Engineer: The target is a type II toxin-antitoxin system RelE/ParE family toxin from Micrococcaceae.

Target sequence: MTSLRVVTTKQADADINAATDHYVAQGNTKAALGFVDTLEEAKTLLSKHPHLGSLRFAIELNIAEIRAFTLQRFPYIIFYSLFADTIRIHRVLHTARDIPPRFLEN

Starting nanobody, numbered sequentially: EVQLVESGGGLVQPGGSLRLSCAASGFLILVSSMSWVRQAPGKGLEWIGRITYKGDTDYNPSLESLVTISRDNSKNTLYLQMNSLRAEDTATYYCARDYLFAESYYSPDSMDVWGQGTTVTVSS

Predicted complex (target, then binder):
Amino acid sequence: MTSLRVVTTKQADADINAATDHYVAQGNTKAALGFVDTLEEAKTLLSKHPHLGSLRFAIELNIAEIRAFTLQRFPYIIFYSLFADTIRIHRVLHTARDIPPRFLEN
Amino acid sequence: EVQLVESGGGLVQPGGSLRLSCAASGFLILVSSMSWVRQAPGKGLEWIGRITYKGDTDYNPSLESLVTISRDNSKNTLYLQMNSLRAEDTATYYCARDYLFAESYYSPDSMDVWGQGTTVTVSS
């Protein structure tokens, strides 16, 4: 059984903190905890199954090999790439608010 | 507004102990990873350790025997206990919010909120 190393970019880290701050500002501590727990589980799952993320956005964004994994129960997508034996999480974006039109251009 | 305020610094004799506090507002320590960092006069930043949102701690190996990081989620407060202090432990001590998945031992770029620092002086 092989688990790959998972790292995050500075922007992905900022995305995660912004998401948790959003839930805390709404007074929703349960959602904030649920979000960080679900994100940790997704990291673990991707470390063992790095090809689970969809290549759908790679075609639409013209970015080779970028993968998208939608979180369970939360409206966020992990955008990541696989290089050598490392998964790099580039962004953690809200499905409705954070995907700019330029990600959807050819 | 997201803010961190350290307290508990001061003068302490060699061999003494001190507990620093870090009060957080505008976010919850409960869902955050938090670090302590220090800077001795004229030196660079030195990472002391981290506590994850699950409560797991991770320490700089060179300091591990001298420090303990804890938190009180009901008070939204992070703590640093320091024992057997020596003159070389004289520094300004900062708390900082770390990124949730920071795997490195030290990266100031992974910390998005910093306190103003509290100064500890170890002197006879």

Analyst: Binding outcomes come from scoring the interfaces of predicted structures, so both structures and outcomes are computed, not measured.

Engineer: The first variant is Y53H+F101Y. What do those binder residues touch, and how does it fare?

Analyst: Tyr53 in CDR2 lies against target Leu33 and Val36 and hydrogen-bonds to Asp37. Phe101 in CDR3 meets target Ile16, Leu39, Glu40 and Lys43. The variant scores far below the start, which remains our reference, the best design so far. No reliable binding arrangement emerges, and neither swap can be blamed separately.

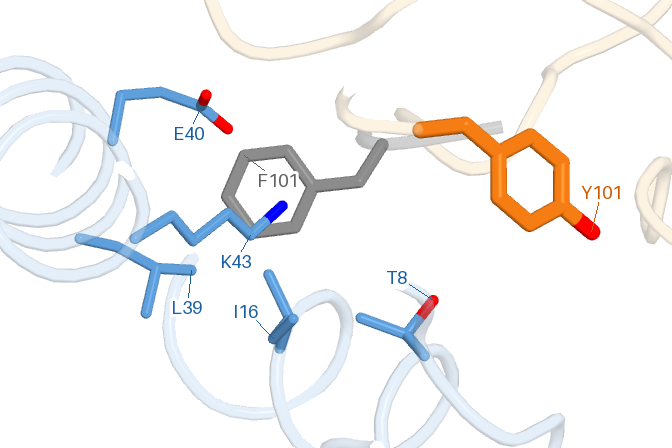
F101Y near target Ile16, Leu39, Glu40 and Lys43, with the old side chain gray, the new one orange and target residues blue. Only one of the repeated predictions is pictured each time, with dashes for its possible hydrogen bonds; the discussion ignores those that don't recur across predictions.

Engineer: What about E103G+D109Y in CDR3?

Analyst: Glu103 forms a salt bridge with target Arg5, while Asp109 grazes target Lys10. This variant is predicted to bind more weakly than the reference. Neither replacement holds a steady contact. Losing the charge pair is a plausible cause, though the tyrosine may contribute.

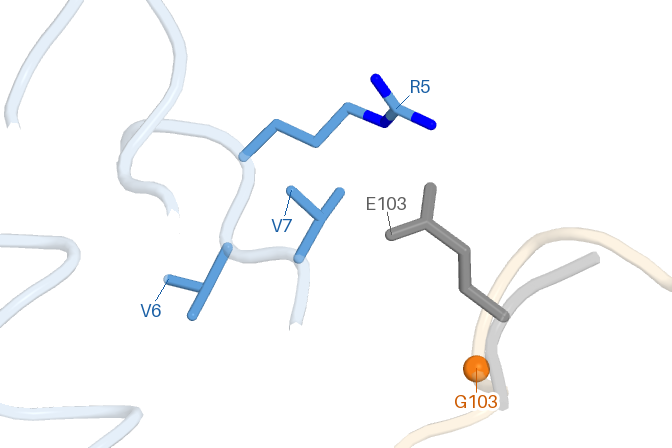
E103G beside target Arg5, Val6 and Val7.

Engineer: L30Q changes a CDR1 leucine that only brushes target Thr29 and Leu33. Does it matter?

Analyst: It scores about level with the reference and is not kept. Gln30 rests against target Leu33. The position is probably peripheral enough for glutamine to offer its carbon chain while leaving its amide in water.

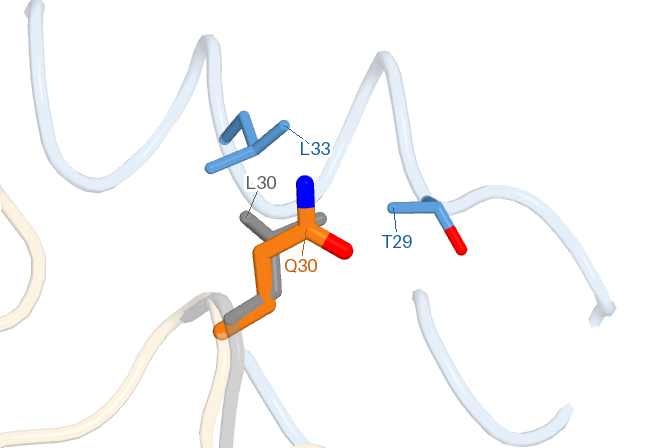
L30Q beside target Thr29 and Leu33.

Engineer: And L28H, in the same loop?

Analyst: Leu28 sits against target Val24 and Thr29. The histidine variant is expected to be a much weaker binder. It has no dependable placement on the target, but I infer that a rigid, polar ring suits this small nonpolar patch less well than leucine does.

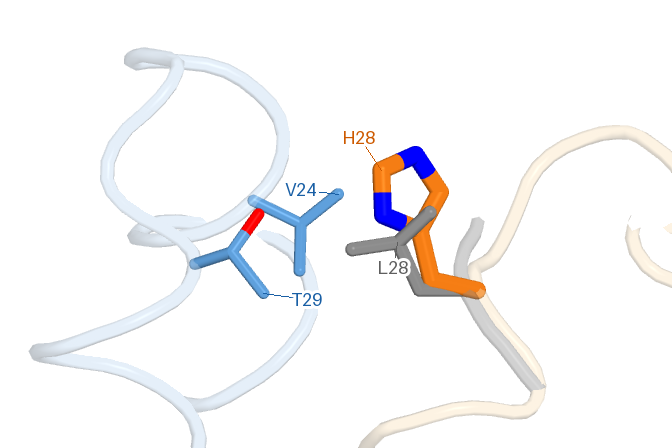
L28H with target Val24 and Thr29.

Engineer: How does V31L+Y99V do?

Analyst: Val31 in CDR1 touches target Ala32 and Leu33, and Tyr99 in CDR3 leans on target Asp13. The pair scores far below the reference, with no trustworthy complex to inspect. Leucine might crowd the target helix, or valine might remove useful aromatic surface; these effects cannot be separated here.

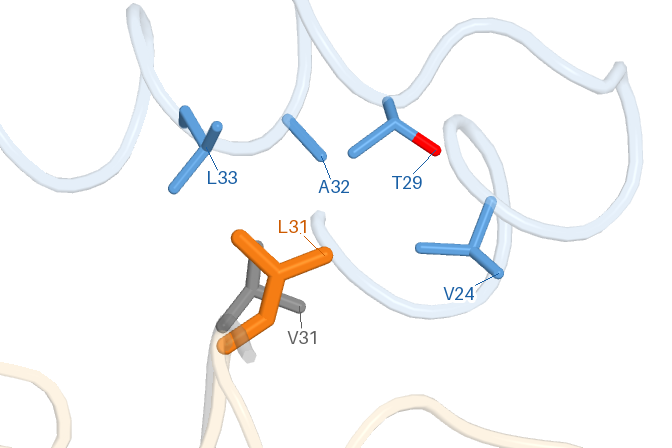
V31L among target Val24, Thr29, Ala32 and Leu33.

Engineer: D98G replaces a CDR3 aspartate that has no lasting contact with the target. What happens?

Analyst: The variant is predicted to bind much more tightly and becomes the reference. The backbone of Gly98 now hydrogen-bonds to target Asn17. Glycine may let the loop adopt a shape that aspartate disfavors. It also removes a negative charge near a target helix bearing Asp13 and Asp21, which could ease repulsion.

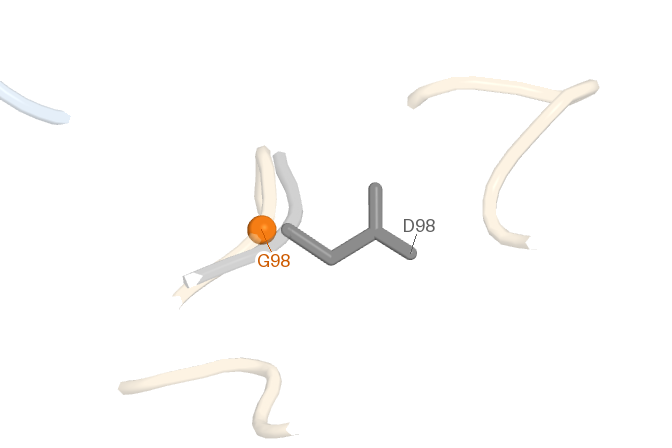
D98G, with no target residue near enough to be drawn.

Engineer: With Gly98 in place, what does F101Y+S104R do?

Analyst: Phe101 contacts target Ile16, Leu39, Glu40 and Lys43, while Ser104, also in CDR3, has no steady partner. This variant scores above the reference and replaces it, so both swaps carry forward. Tyr101 keeps those contacts, reaches target Thr8 and hydrogen-bonds to Glu40. Arg104 finds no stable contact. Elsewhere, binder Val31 gains target Thr20 and Val36, and binder Tyr53 loses its bond to Asp37. The added hydroxyl is an appealing explanation, but a contribution from arginine cannot be excluded. The result also casts suspicion on Y53H in the first variant.

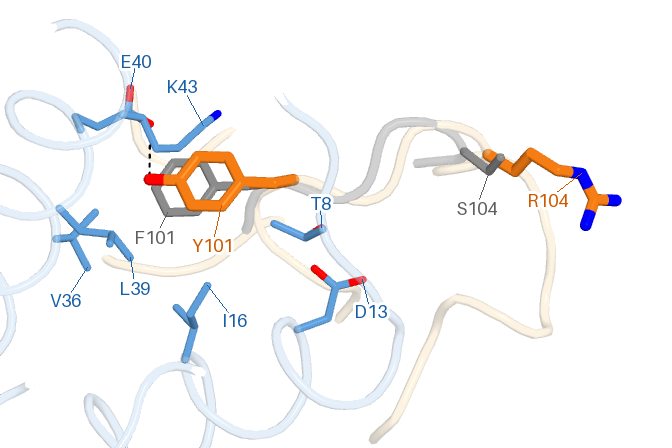
F101Y+S104R with target Thr8, Ile16, Leu39, Glu40 and Lys43.

Engineer: Y101L then replaces that tyrosine, with its packing and its bond to target Glu40. How does leucine compare?

Analyst: It is expected to make a weaker binder, so tyrosine stays. Leu101 touches the same target residues but lacks the hydrogen bond. Among other shifts, binder Lys54 loses a salt bridge to target Glu40, while Tyr53 regains its bond to Asp37. Nonpolar bulk alone seems to satisfy this partly polar site less well.

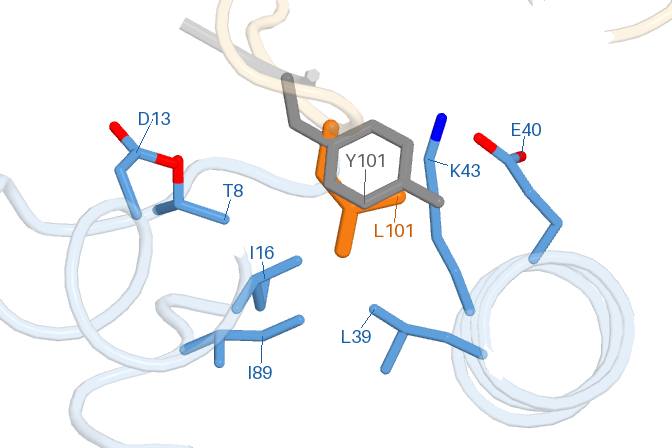
Y101L among target Thr8, Ile16, Leu39, Glu40 and Lys43.

Engineer: What comes of V31F+Y53R?

Analyst: Val31 now nestles among target Thr20, Ala32, Leu33 and Val36, and Tyr53 lies on target Val36 and Glu40. The variant is predicted to bind far more weakly, and its position on the target is unresolved. Both variants that enlarge binder residue 31 fare badly, suggesting limited room, although each includes another swap.

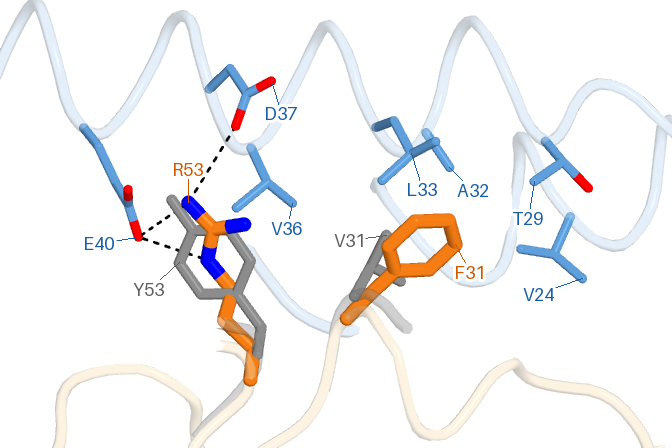
V31F+Y53R near target Ala32, Leu33, Val36, Asp37 and Glu40.

Engineer: And R97L by itself?

Analyst: Arg97 in CDR3 rests on target Asn17 and forms a salt bridge with Asp21. With leucine, the design scores far below the reference and has no credible docked arrangement. Leucine is shorter and uncharged, so the loss of that salt bridge is a likely reason.

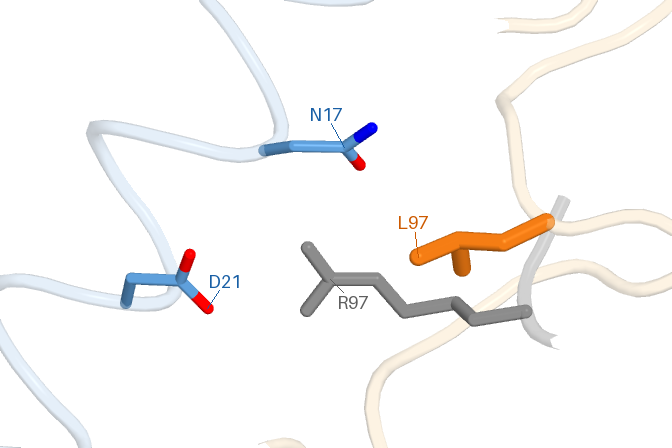
R97L beside target Asn17 and Asp21.

Engineer: What does L30E+Y101F give?

Analyst: In the reference, Leu30 contacts target Leu33, and Tyr101 fills its site while bonding to target Glu40. The combination is expected to be a weaker binder. Glu30 only skims target Thr29 and Leu33. Phe101 loses the hydrogen bond and the contact with target Thr8, and binder Val31 loses Thr20 and Val36. This fits a useful role for the hydroxyl, though adding glutamate near an acidic target face may also cost something.

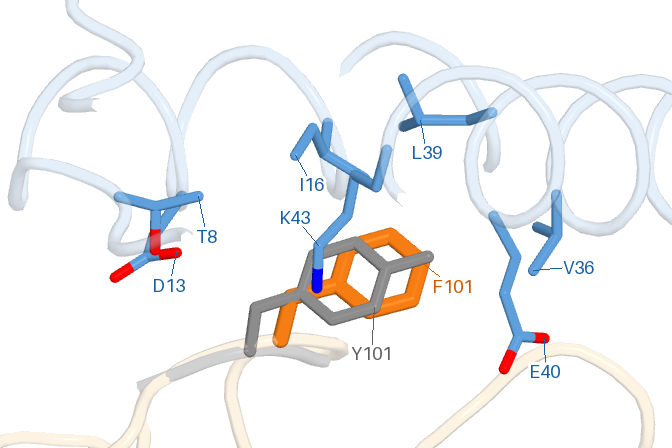
Y101F with target Thr8, Ile16, Leu39, Glu40 and Lys43.

Engineer: How about F27H+A102I?

Analyst: Both residues make only glancing contacts: Phe27 in CDR1 with target Asp21 and Val24, and Ala102 in CDR3 with target Thr8 and Asp13. The variant scores below the reference. His27 keeps the same faint contacts, and Ile102 brushes only Asp13. Binder Tyr99 gains target Asn17, while the salt bridge from binder Lys54 to Glu40 disappears. That loss may matter, but the contacts at the swapped positions do not explain the drop.

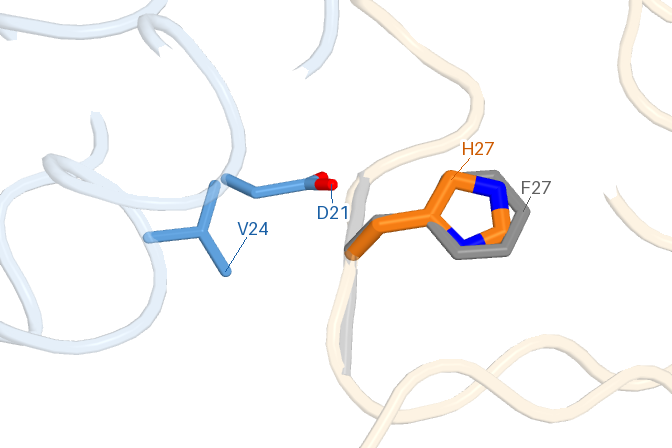
F27H near target Asp21 and Val24.

Engineer: R97Q puts a polar residue where arginine meets target Asn17 and Asp21. What is the prediction?

Analyst: It is predicted to bind much more weakly, with no convincing bound structure. Glutamine can donate hydrogen bonds but lacks arginine's charge and reach. Taken with the leucine result, this suggests that neither nonpolar packing nor neutral polarity can replace the pairing with target Asp21.

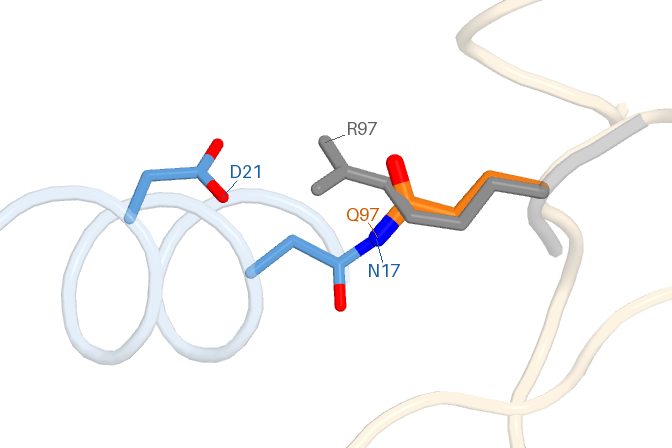
R97Q, laid onto the earlier design's pose, beside target Asn17 and Asp21.

Engineer: Where does Y53F+A102F land?

Analyst: Tyr53 contacts target Val36 and Glu40, and Ala102 just reaches target Thr8 and Asp13. Predicted binding is essentially unchanged, and the reference stands. Phe53 keeps the same partners, so its missing hydroxyl appears dispensable here. Phe102 spreads over target Thr9, Lys10 and Asp13, with a backbone hydrogen bond to Asp13. Binder Tyr99 adds target Lys10 and Ala14, while Val31 loses Ala32. A broader contact surface evidently need not improve the prediction.

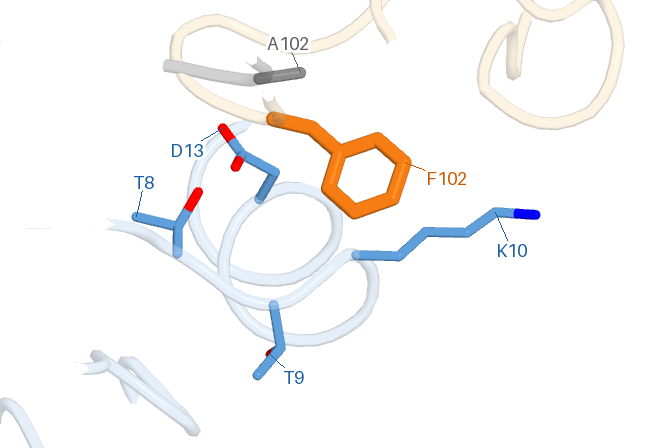
A102F alongside target Thr8, Thr9, Lys10 and Asp13.

Engineer: What is the effect of Y99N+Y101N?

Analyst: Tyr99 lies on target Asp13, while Tyr101 spans target Thr8, Ile16, Leu39, Glu40 and Lys43. This variant scores far below the reference. Asn99 still touches Asp13 and adds a hydrogen bond to it, but Asn101 retains only a trace of contact with Lys43. Binder Gly98, Leu100 and Lys54 also lose their links to target Asn17, Ile16 and Glu40, respectively a hydrogen bond, packing and a salt bridge. Vacating the site around residue 101 probably loosens the loop, though neither swap is isolated.

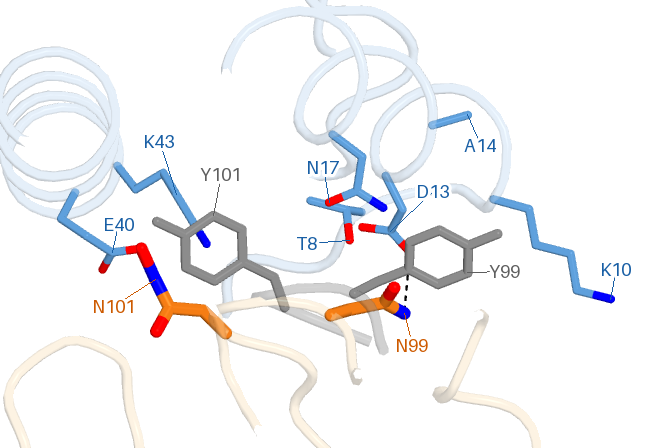
Y99N+Y101N with target Thr8, Asp13, Asn17, Glu40 and Lys43.

Engineer: And Y53R+D56E, both in CDR2?

Analyst: Tyr53 rests on target Val36 and Glu40, and Asp56 has no consistent target contact. The pair scores on a par with the reference and is not adopted. Arg53 keeps Val36 and forms salt bridges with target Asp37 and Glu40. Glu56 stays unengaged, and binder Leu100 loses target Ile16. The new charge pairs may only repay the cost of drawing those groups out of water. Since arginine is tolerated here, V31F looks the likelier problem in V31F+Y53R.

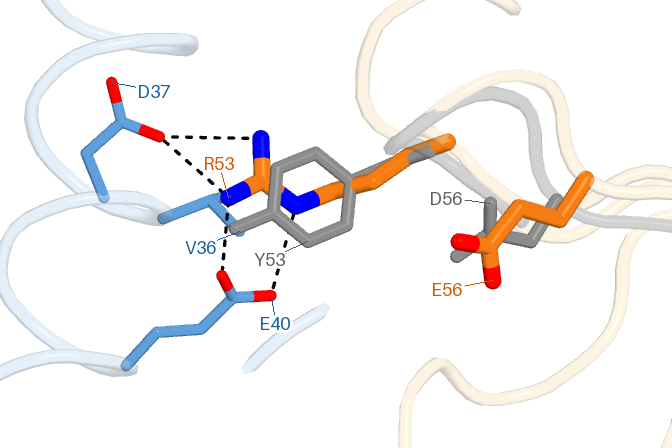
Y53R+D56E with target Val36, Asp37 and Glu40.

Engineer: How does G26W+R97D compare?

Analyst: Gly26 in CDR1 lightly contacts target Asp21 and Val24, and Arg97 touches target Asn17 while pairing with Asp21. The variant is expected to be a far weaker binder, and no reliable complex emerges. Aspartate at 97 would face a like charge, which fits the other losses at that position. A bulky tryptophan could also disturb CDR1, but its share is unknown.

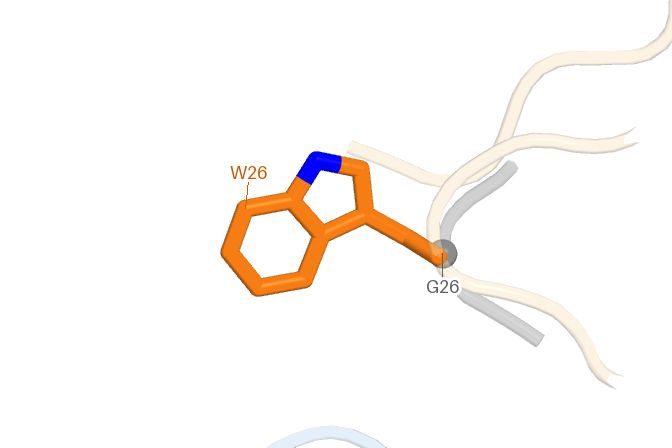
G26W, laid onto the earlier design's pose, with no target residue close enough to be drawn.

Engineer: Which design is best overall?

Analyst: The one carrying D98G+F101Y+S104R, which is predicted to bind far more tightly than the start and has a confidently modelled interface.

Final sequence: EVQLVESGGGLVQPGGSLRLSCAASGFLILVSSMSWVRQAPGKGLEWIGRITYKGDTDYNPSLESLVTISRDNSKNTLYLQMNSLRAEDTATYYCARGYLYAERYYSPDSMDVWGQGTTVTVSS

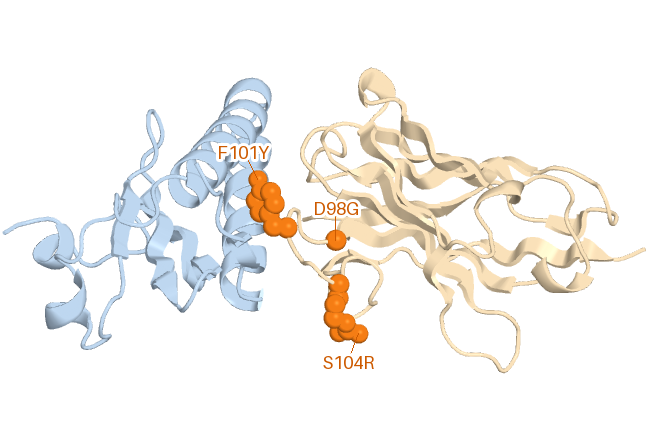
The whole final complex, with the target pale blue, the binder pale orange and side chains that differ from the start as orange spheres.

Engineer: What does this target want from a binder?

Analyst: The predictions favor a CDR3 that combines nonpolar packing with polar partners for the target's acidic helices. That means arginine at binder position 97 for target Asp21, glycine at 98 for a backbone bond to Asn17, and tyrosine at 101 to cover Ile16 and Leu39 while bonding to Glu40. Binder Tyr99 on target Asp13 and Glu103 opposite Arg5 seem worth keeping, though that evidence comes from paired swaps. Binder Lys54, Leu100 and Asp112 also make contacts, but their importance is untested.

In CDR1, the predictions favor leucine at 28 against target Val24 and Thr29, and probably a compact valine at 31. Binder positions 30, 53 and 102 allow some freedom, accepting glutamine at 30 and, within pairs, phenylalanine or arginine at 53 and phenylalanine at 102, all without a net gain. The predictions argue against removing the positive charge at 97, placing histidine at 28 or giving up the aromatic ring at 101, and, less certainly, against extra bulk at 31 or histidine at 53.